# Antibody substitutions against a Rieske domain protein

The target was a Rieske 2Fe-2S domain-containing protein from Gemmatimonadota.

Target sequence: MSDFHDVAAIADVAEGEMLAVALANGASVCVFNHRGVIGAVGNLCTHAEFLISDGVLHGDGTLECLWHGARFDCRTGAVRRHPAELPLPVYEVRTQAGRVLVGPRHTSPAPSGP

Starting Fv, numbered sequentially along each chain: VH: QVQLQQSDAELVKPGASVKISCKASGYTFTFSRIHWAKQKPEQGLEWIGYIDSILDLIKYNEKFKGKATLTADKSSSTAYMQLNSLTSEDSAVYFCKRKLLKHWGQGTTLTVSS VL: DIQMTQSPASLSVSVGETVTITCRASENIDNMLAWYQQKQGKSPQLLVYAADTLVDGVPSRFSGSGSGTQYSLKINSLQSEDFGSYYCQHYDRFPLTFGGGTRLEIK

A model of the two together, with the target as the first chain:
């Protein structure tokens, strides 16, 4: 069984853009393009009222939520600025035949070091 | 390119209803929430509400509950706002917009004449 | 609901002058404030968000400032394309609310 969902064309997510997509399980996911790397994170900044995809993807790879300027690392979901308290869930991404496929949530128990 | 194309201007009688459309192109409709706003001449803007086609959520400004009904048709990439029981106070330009702060439609002028 | 009081309601100014538009919130909105420009017959366009962050492509003669309940948009060395209407809007919580607008006209 494939746990990957075809959610967008690669052309839908230009450098610096963010999209809201839904997975078959109902999860709201933000798909982004940072410096040619397409990634995916959970799309809820706080409760359901504010979306990561409505915010800003900065050149340094931080996702900024418009709500009080919370920031997250786009690749790891790690908190970079308050009021964010919990990291964003991060999803696997593959690109295939011009399409963006979003896969399972990462289940890594600890941050990777260099 | 992202475009929100709204339906043509309407001239209607008091007591009638009207349904304003907002057709999205240049992106996949479900990628963003659609917000609606009212602009009266000389009085500025009021936020009416949003529809989120991924989370199946609708949020209204309390001032517009009962006046406005927001719907969407995913298959036609079109958001709709119905306004009921029209009075002269409903004469305004109505905008749809993509996302919280940006990407506005061209506006639909509604004139309710007694 | 948070009320946004915007002033002045209108200004007549000449090209090259400096303009300041102010917006006061009825409650602390913690810099969750946007500024829009609207040309006659057109849709609003976002200039500034987070009180002081310029949207890419907006000329540097625009600047936003403020905190708490008091916010300003400043236009230095005004250009002919800057005439039109300006609105502030908070997005600290729902419902979103706008200031009453400022119409900027050629003197």
């Amino acid at each position: 069984m494939s746990d990957f969902h075809d959610v967008a064309a690669i052309a839908d997510v230009a450098e610096g853009e963010m999209l809201a997509v839904a997975l078959a399980n109902g999860a709201s996911v933000c798909v982004f393009n940072h410096r040619g790397v397409i990634g995916a994170v959970g799309n809820l900044c706080t409760h359901a009222e504010f979306l990561i995809s409505d915010g800003v993807l900065h050149g340094d790879g931080t996702l900024e939520c418009l709500w009080h300027g919370a920031r997250f690392d786009c690749r790891t979901g790690a908190v970079r600025r308050h009021p964010a308290e919990l990291p964003l869930p991060v999803y696997e991404v593959r690109t295939q035949a011009g399409r963006v496929l979003v896969g399972p949530r990462h289940t890594s128990p600890a941050p990777s070091g260099p | 390119q992202v475009q929100l194309q709204q339906s043509d201007a309407e001239l209607v009688k008091p007591g009638a209803s009207v349904k304003i459309s907002c057709k999205a192109s240049g992106y996949t409709f479900t990628f963003s929430r659609i917000h609606w706003a009212k602009q009266k001449p000389e009085q500025g803007l009021e936020w009416i509400g949003y529809i989120d086609s991924i989370l199946d959520l609708i949020k209204y400004n309390e001032k517009f509950k009962g006046k406005a009904t927001l719907t969407a048709d995913k298959s036609s990439s079109t958001a709709y706002m119905q306004l009921n029981s029209l009075t002269s106070e409903d004469s305004a330009v109505y905008f749809c917009k993509r996302k919280l702060l940006k990407h506005w439609g061209q506006g639909t002028t509604l004139t309710v004449s007694s | 609901d948070i009320q946004m009081t915007q002033s002045p309601a209108s200004l007549s100014v000449s090209v090259g002058e400096t303009v300041t538009i102010t917006c006061r919130a009825s409650e602390n909105i913690d810099n969750m404030l946007a500024w829009y420009q609207q040309k006659q017959g057109k849709s609003p366009q976002l200039l500034v968000y987070a009180a002081d962050t310029l949207v890419d492509g907006v000329p540097s003669r625009f600047s936003g400032s403020g905190s708490g309940t008091q916010y300003s948009l400043k236009i230095n060395s005004l250009q002919s394309e800057d005439f039109g209407s300006y609105y502030c809007q908070h997005y600290d919580r729902f419902p979103l609310t706008f200031g009453g607008g400022t119409r900027l006209e050629i003197k």

Every structure and binding outcome here came from computation, not measurement.

## Mutant 1

When VH aspartate 52 to asparagine, VL aspartate 30 to arginine and VL tyrosine 49 to phenylalanine were introduced, predicted binding weakened. Originally, VL Asp30 hydrogen-bonded to target His68, VL Tyr49 rested on target Val56 and Leu66, and VH Asp52 grazed target Leu51. The charge reversal beside the histidine was a plausible culprit, but the mutant could not be placed reliably. The starting Fv remained the working design.

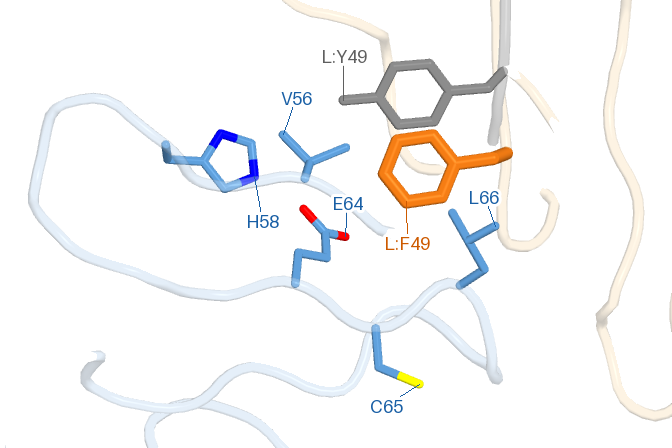
VL tyrosine 49 to phenylalanine near target Val56 and Leu66, with the old side chain gray, the new one orange and target residues blue. In every panel, a dashed line is a polar contact in that particular model; the description keeps to bonds found in a majority of the models.

## Mutant 2

Relative to the working design, VH phenylalanine 31 to leucine made a far better predicted binder. In CDR-H1, Phe31 had packed against target Ala8, Asp12, Leu19 and Val21 and formed a backbone hydrogen bond with Ala20, whereas the leucine held no lasting contact. VH Ile54 now reached target Ser28 and VL Met32 reached target Phe50 and Leu66, although VL Asp92 lost its backbone bond to target Trp67. Removing the ring may have let the Fv settle more favorably. This became the working design.

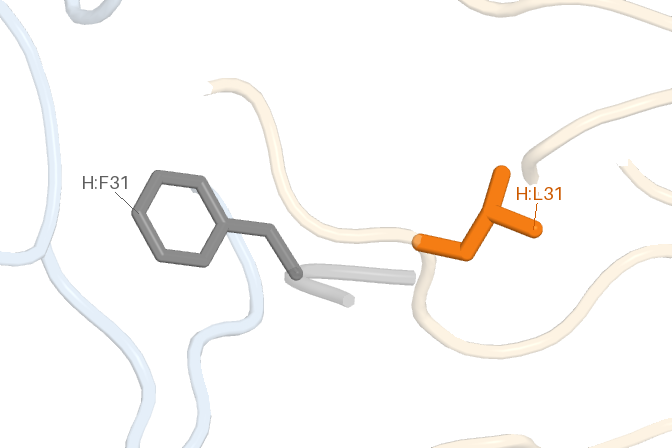
VH phenylalanine 31 to leucine, with no target residue close enough to draw.

## Mutant 3

With VH isoleucine 54 to lysine, predicted binding went down sharply. This CDR-H2 isoleucine had covered target strand residues Ala20, Val21, Ala22 and Ser28. No dependable complex emerged, but a charged amine probably suited that largely nonpolar patch poorly. Ile54 stayed.

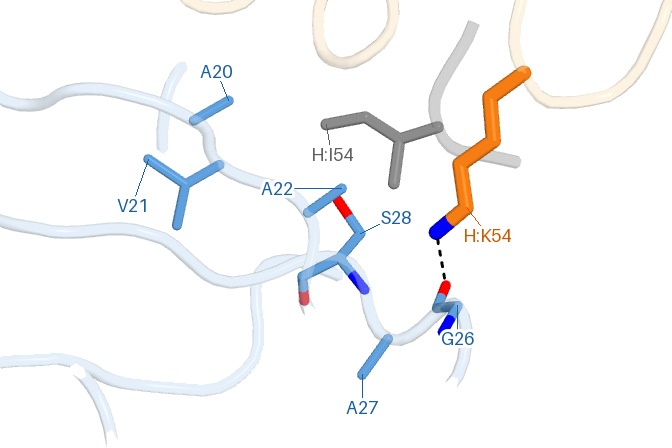
VH isoleucine 54 to lysine beside target Ala20, Val21, Ala22 and Ser28.

## Mutant 4

For VH arginine 33 to phenylalanine, the computed verdict was severe impairment. Arg33, in CDR-H1, had hydrogen-bonded to the backbone of target Ala48 and Glu49 while lying against Leu51. A phenyl ring cannot donate such bonds, which likely mattered, though the mutant's orientation was uncertain. The arginine was retained.

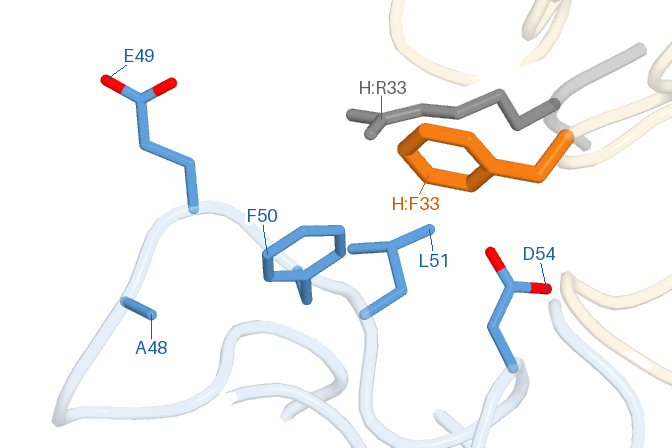
VH arginine 33 to phenylalanine near target Ala48, Glu49 and Leu51.

## Mutant 5

When VL valine 55 to isoleucine was introduced, predicted binding was essentially unchanged. Neither side chain at this CDR-L2 position engaged the target steadily. Elsewhere, VL Tyr49 gained a hydrogen bond to target Glu64 and VH Gln1 met target Glu17, while VL Met32 left target Leu66. The substitution was not kept.

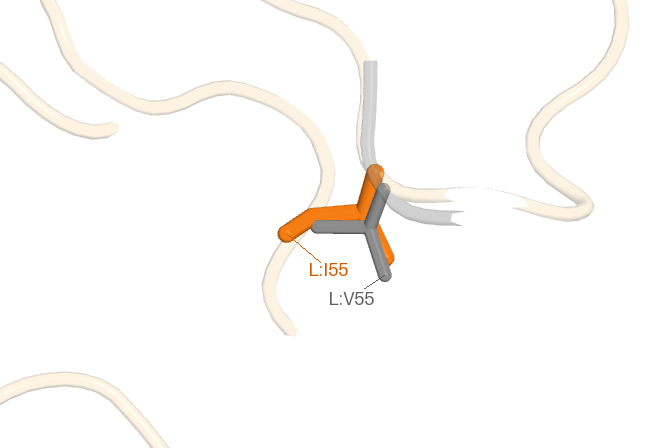
VL valine 55 to isoleucine, with no target residue within drawing range.

## Mutant 6

Together, VH serine 32 to asparagine and VL tyrosine 91 to phenylalanine made a much poorer predicted binder. The asparagine pressed against target Ala20, which the serine had only brushed. In CDR-L3, Tyr91 had packed on target Leu66, but the phenylalanine merely skimmed Phe50, and VL Asp30 lost its bond to target His68. Either crowding in CDR-H1 or the missing hydroxyl could have been responsible. Both were discarded.

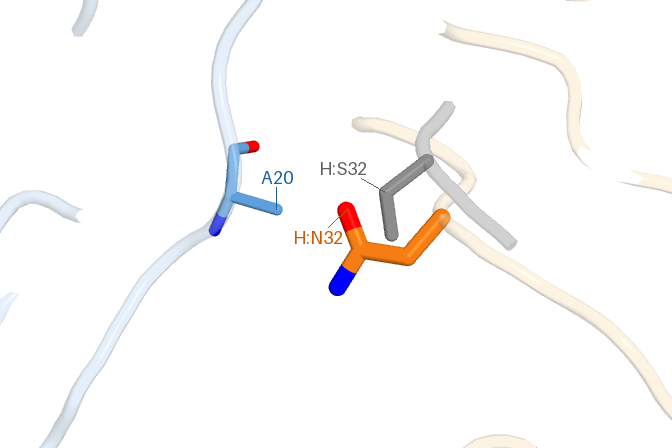
VH serine 32 to asparagine beside target Ala20.

## Mutant 7

With VH lysine 59 to asparagine and VL methionine 32 to tyrosine, expected binding fell steeply. Lys59, in CDR-H2, had formed a salt bridge with target Glu49, and Met32, in CDR-L1, had lain against target Phe50, Leu66, Trp67 and His68. Asparagine lacks the charge and tyrosine may have been too bulky, but no trustworthy pose was available to show which mattered. Neither was kept.

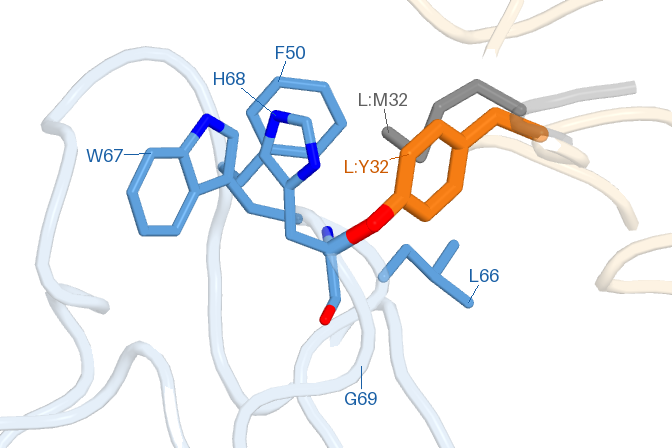
VL methionine 32 to tyrosine near target Phe50, Leu66, Trp67 and His68.

## Mutant 8

For VH arginine 33 to methionine with VL methionine 32 to isoleucine, the predicted verdict was heavy impairment. The binding mode was unresolved. As in mutant 4, VH position 33 could no longer donate hydrogen bonds to the target backbone, which may have been explanation enough. The branched isoleucine's effect beside target Trp67 and His68 could not be separated out. The pair was dropped.

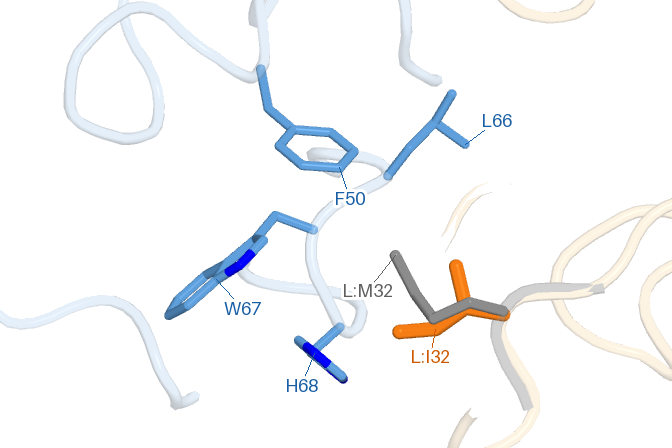
VL methionine 32 to isoleucine near target Phe50, Leu66, Trp67 and His68.

## Mutant 9

When VH threonine 28 to methionine was introduced, modelled binding stayed about the same. The CDR-H1 threonine had only grazed target Arg99, and the methionine found no stable partner, so this position appeared peripheral. The working design kept Thr28.

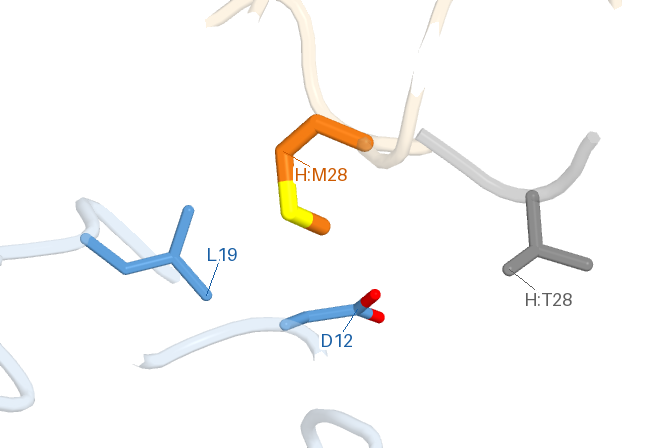
VH threonine 28 to methionine near target Asp12 and Leu19.

## Mutant 10

On its own, VL tyrosine 91 to glycine made a far poorer predicted binder. Glycine removed the ring that had rested on target Leu66 and may also have loosened CDR-L3. The complex could not be modelled with confidence, but the result suggested that Tyr91 supported the interface, and it stayed.

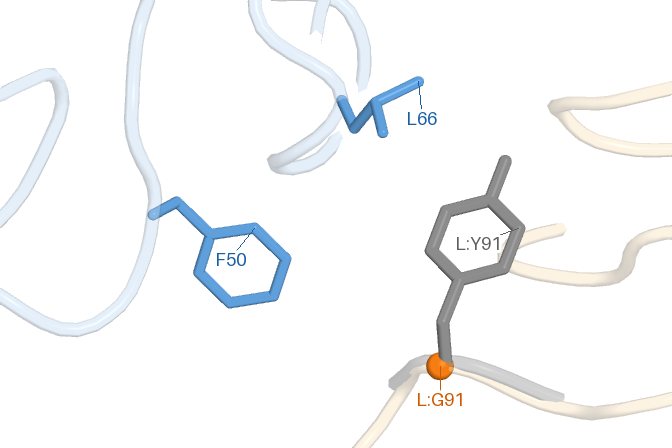
VL tyrosine 91 to glycine near target Phe50 and Leu66.

## Mutant 11

With VL methionine 32 to asparagine, predicted binding stayed put. The methionine's broad packing gave way to contact with target His68 alone, including hydrogen bonds to its side chain and backbone. VL Asp92 regained its backbone bond to target Trp67, and VL Phe94 picked up target Phe50. Polar contacts apparently made up for the lost nonpolar ones, but the substitution was not adopted.

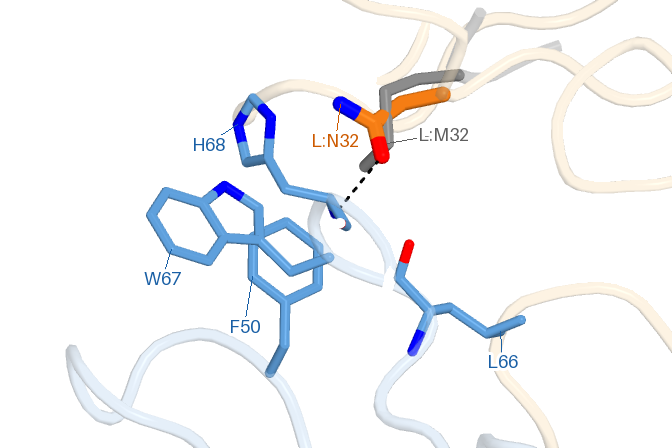
VL methionine 32 to asparagine beside target Phe50, Leu66, Trp67 and His68.

## Mutant 12

For VH serine 32 to glycine with VL methionine 32 to serine, the computed verdict was improvement. The glycine gave up a faint contact with target Ala20, and the new VL serine only brushed target Leu66 and His68. The contacts did not explain the gain. Smaller residues may have eased the fit, though neither substitution was tested alone. Both entered the working design.

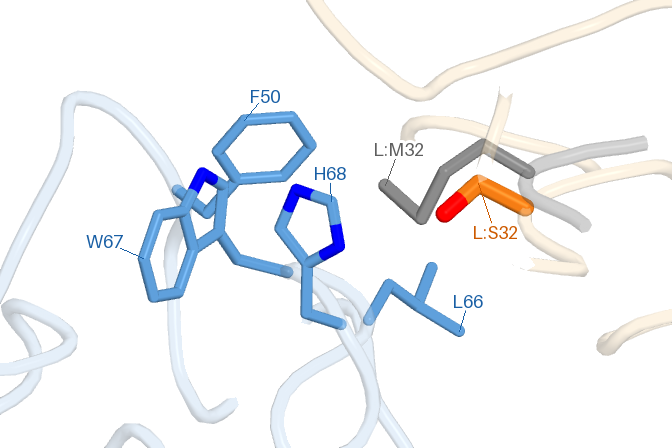
VL methionine 32 to serine near target Leu66 and His68.

## Mutant 13

When VH leucine 100 to glycine and VH leucine 101 to glycine were introduced, predicted binding weakened greatly. Both CDR-H3 leucines had packed against target Leu66, with Leu100 also covering Phe50 and Asp54. No reliable pose remained, probably because adjacent glycines stripped out this hydrophobic center and made the loop floppier. The leucines were retained.

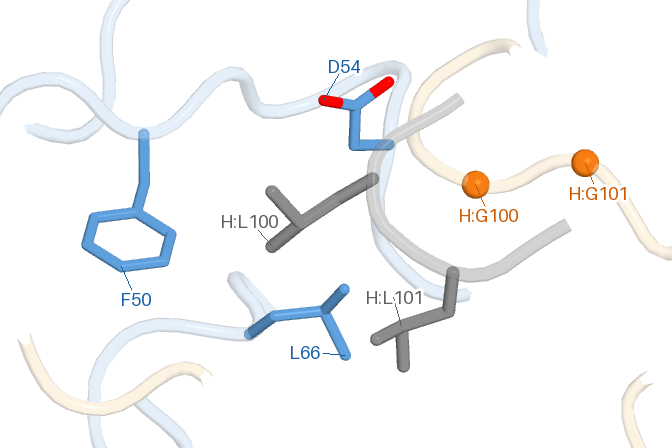
VH leucine 100 to glycine and leucine 101 to glycine near target Phe50, Asp54 and Leu66.

## Mutant 14

Combining VH phenylalanine 29 to tyrosine, VH tyrosine 50 to histidine and VL tyrosine 49 to isoleucine made a poorer predicted binder. VH Tyr29 gained a light touch on target Val7, while VH His50 lost the tyrosine's marginal contact with target Glu49. In the framework, VL Ile49 kept target Val56 and added Leu66, and VH Thr28 gained a hydrogen bond to target Asp12. These mostly added contacts left the decline unexplained. None of the substitutions was kept.

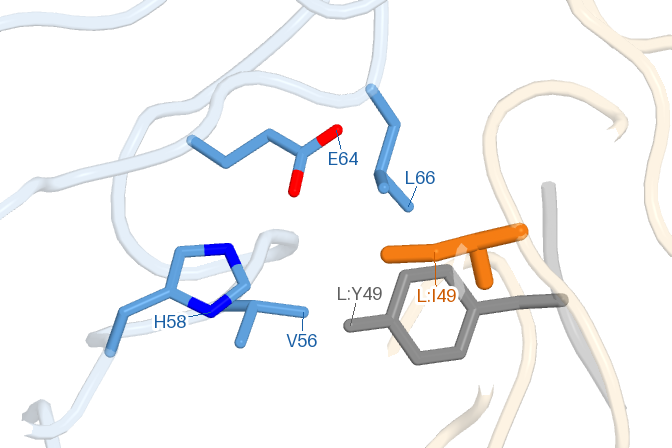
VL tyrosine 49 to isoleucine beside target Val56 and Leu66.

## Mutant 15

With VH leucine 101 to arginine, expected binding dropped sharply. The arginine abandoned target Leu66 and hydrogen-bonded to the backbone of target Gly16, while VH Leu100 lost target Phe50, Asp54 and Leu66. New contacts, including a salt bridge from VH Lys102 to target Glu17, suggested a shifted Fv that no longer covered the hydrophobic center. Leu101 stayed.

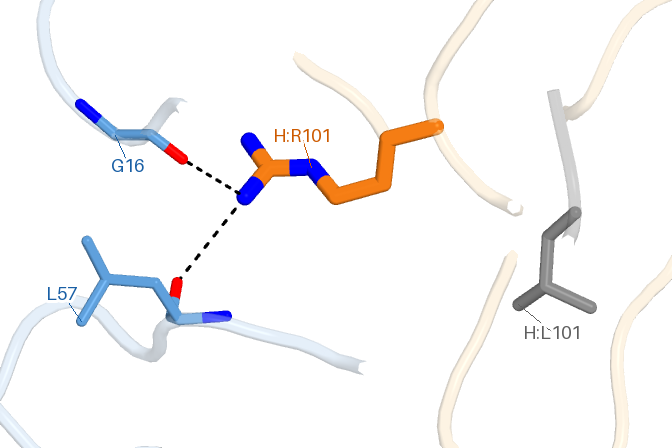
VH leucine 101 to arginine near target Gly16 and Leu57.

## Mutant 16

For VH leucine 100 to methionine, VL threonine 53 to asparagine and VL aspartate 92 to glutamate, the predicted verdict was improvement. VH Met100 preserved the packing on target Phe50, Asp54 and Leu66 and added a hydrogen bond from its backbone to Asp54. The longer VL Glu92 still bonded to target His68 and now also lay against it, while VL position 53 remained out of steady contact. VH Tyr50 and VL Tyr49 gained hydrogen bonds to target Glu49 and Glu64, respectively. Credit could not be divided, and all three joined the working design.

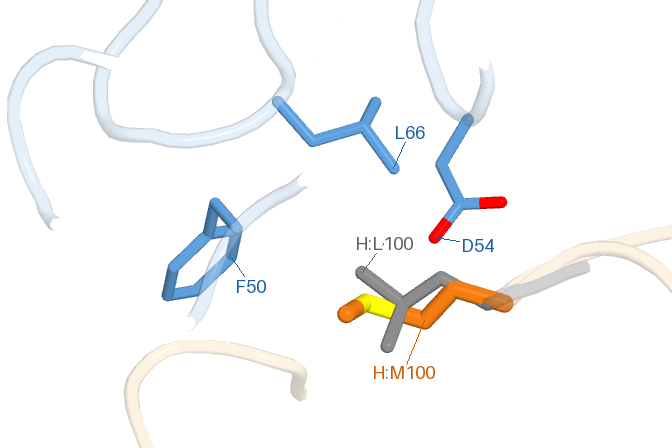
VH leucine 100 to methionine beside target Phe50, Asp54 and Leu66.

## Mutant 17

When VH tyrosine 27 to lysine, VH isoleucine 54 to valine and VH lysine 99 to tyrosine were introduced, predicted binding weakened markedly. Lys27 lost the tyrosine's glancing contacts with target Asp12 and Arg99, and the shorter Val54 no longer reached target Ala20 or Val21. In CDR-H3, Tyr99 leaned on target Asp54 in place of the lysine's hydrogen bonds to the backbone of target Met18 and Ser53. VH Tyr50 and Leu55 also let go of target Glu49 and Ser28. Several losses probably added up, and the mutant was set aside.

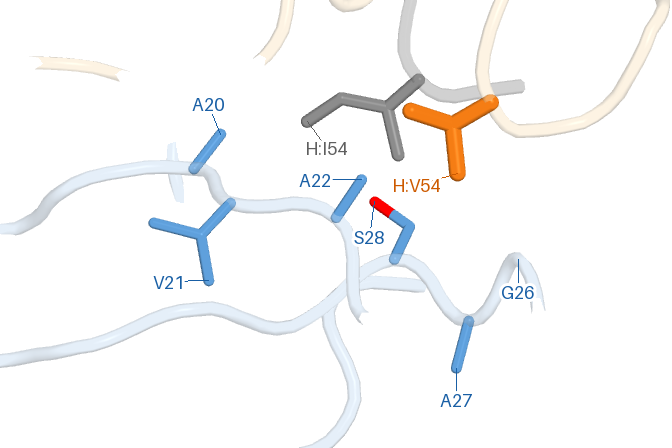
VH isoleucine 54 to valine beside target Ala20, Val21, Ala22 and Ser28.

## Mutant 18

Relative to the working design, VH threonine 30 to alanine with VH aspartate 52 to glutamate made a poorer predicted binder. Thr30 had skimmed target Ala20, Val21 and Ala22, whereas alanine brushed only Ala22. Glu52 grazed target Leu51 much as aspartate had. Hydrogen bonds from VH Tyr50 to target Glu49 and from VL Asp30 to target His68 disappeared, suggesting an indirect disturbance. Neither substitution was kept.

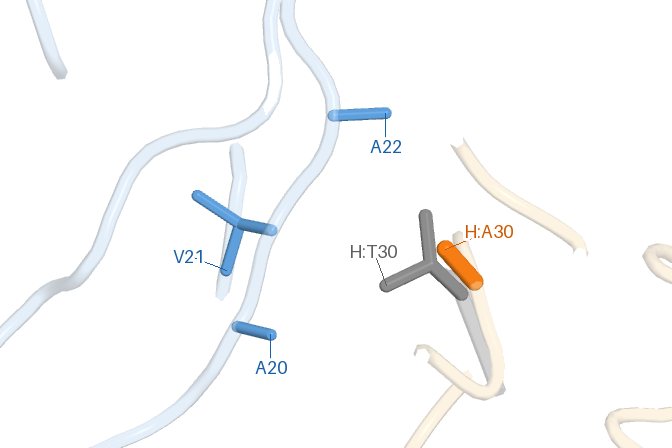
VH threonine 30 to alanine near target Ala20, Val21 and Ala22.

## What this target wanted

Mutant 16 was the best design, with a confidently modelled interface and far better predicted binding than the start. It carried Leu31, Gly32 and Met100 in VH, and Ser32, Asn53 and Glu92 in VL.

Final sequence: VH: QVQLQQSDAELVKPGASVKISCKASGYTFTLGRIHWAKQKPEQGLEWIGYIDSILDLIKYNEKFKGKATLTADKSSSTAYMQLNSLTSEDSAVYFCKRKMLKHWGQGTTLTVSS VL: DIQMTQSPASLSVSVGETVTITCRASENIDNSLAWYQQKQGKSPQLLVYAADNLVDGVPSRFSGSGSGTQYSLKINSLQSEDFGSYYCQHYERFPLTFGGGTRLEIK

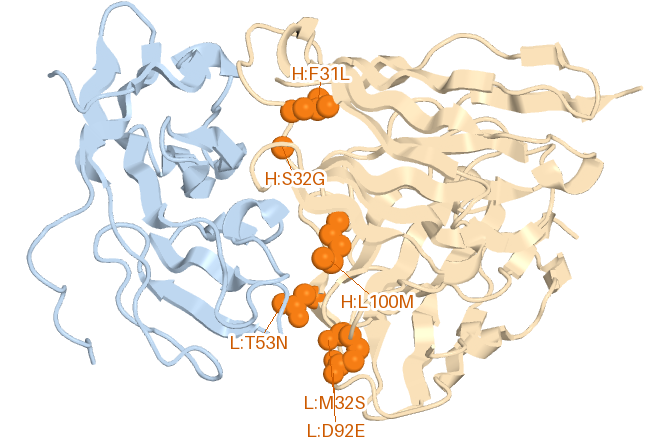
The final complex, with the target pale blue, the binder pale orange and side chains that differ from the start as orange spheres.

The predictions favored hydrophobic cover over target Phe50 and Leu66, shared among VH Met100, VH Leu101 and VL Tyr91, with VH Ile54 on the strand from target Ala20 to Ala22.

Around those patches, they favored hydrogen bond donors facing the target backbone, notably VH Arg33 at Glu49. The best model also used VH Lys99 at the backbone of target Met18 and Ser53, VH Lys59 and Tyr50 at target Glu49, VL Tyr49 at target Glu64, and acidic VL Asp30 and Glu92 at target His68, though none of these was changed alone.

Less bulk was preferred at VH position 31, and small residues as a pair at position 32 of both chains, so more contact was not always better. The predictions argued against positive charge at VH 54 or 101, glycine in the hydrophobic center, and nonpolar replacements for VH Arg33.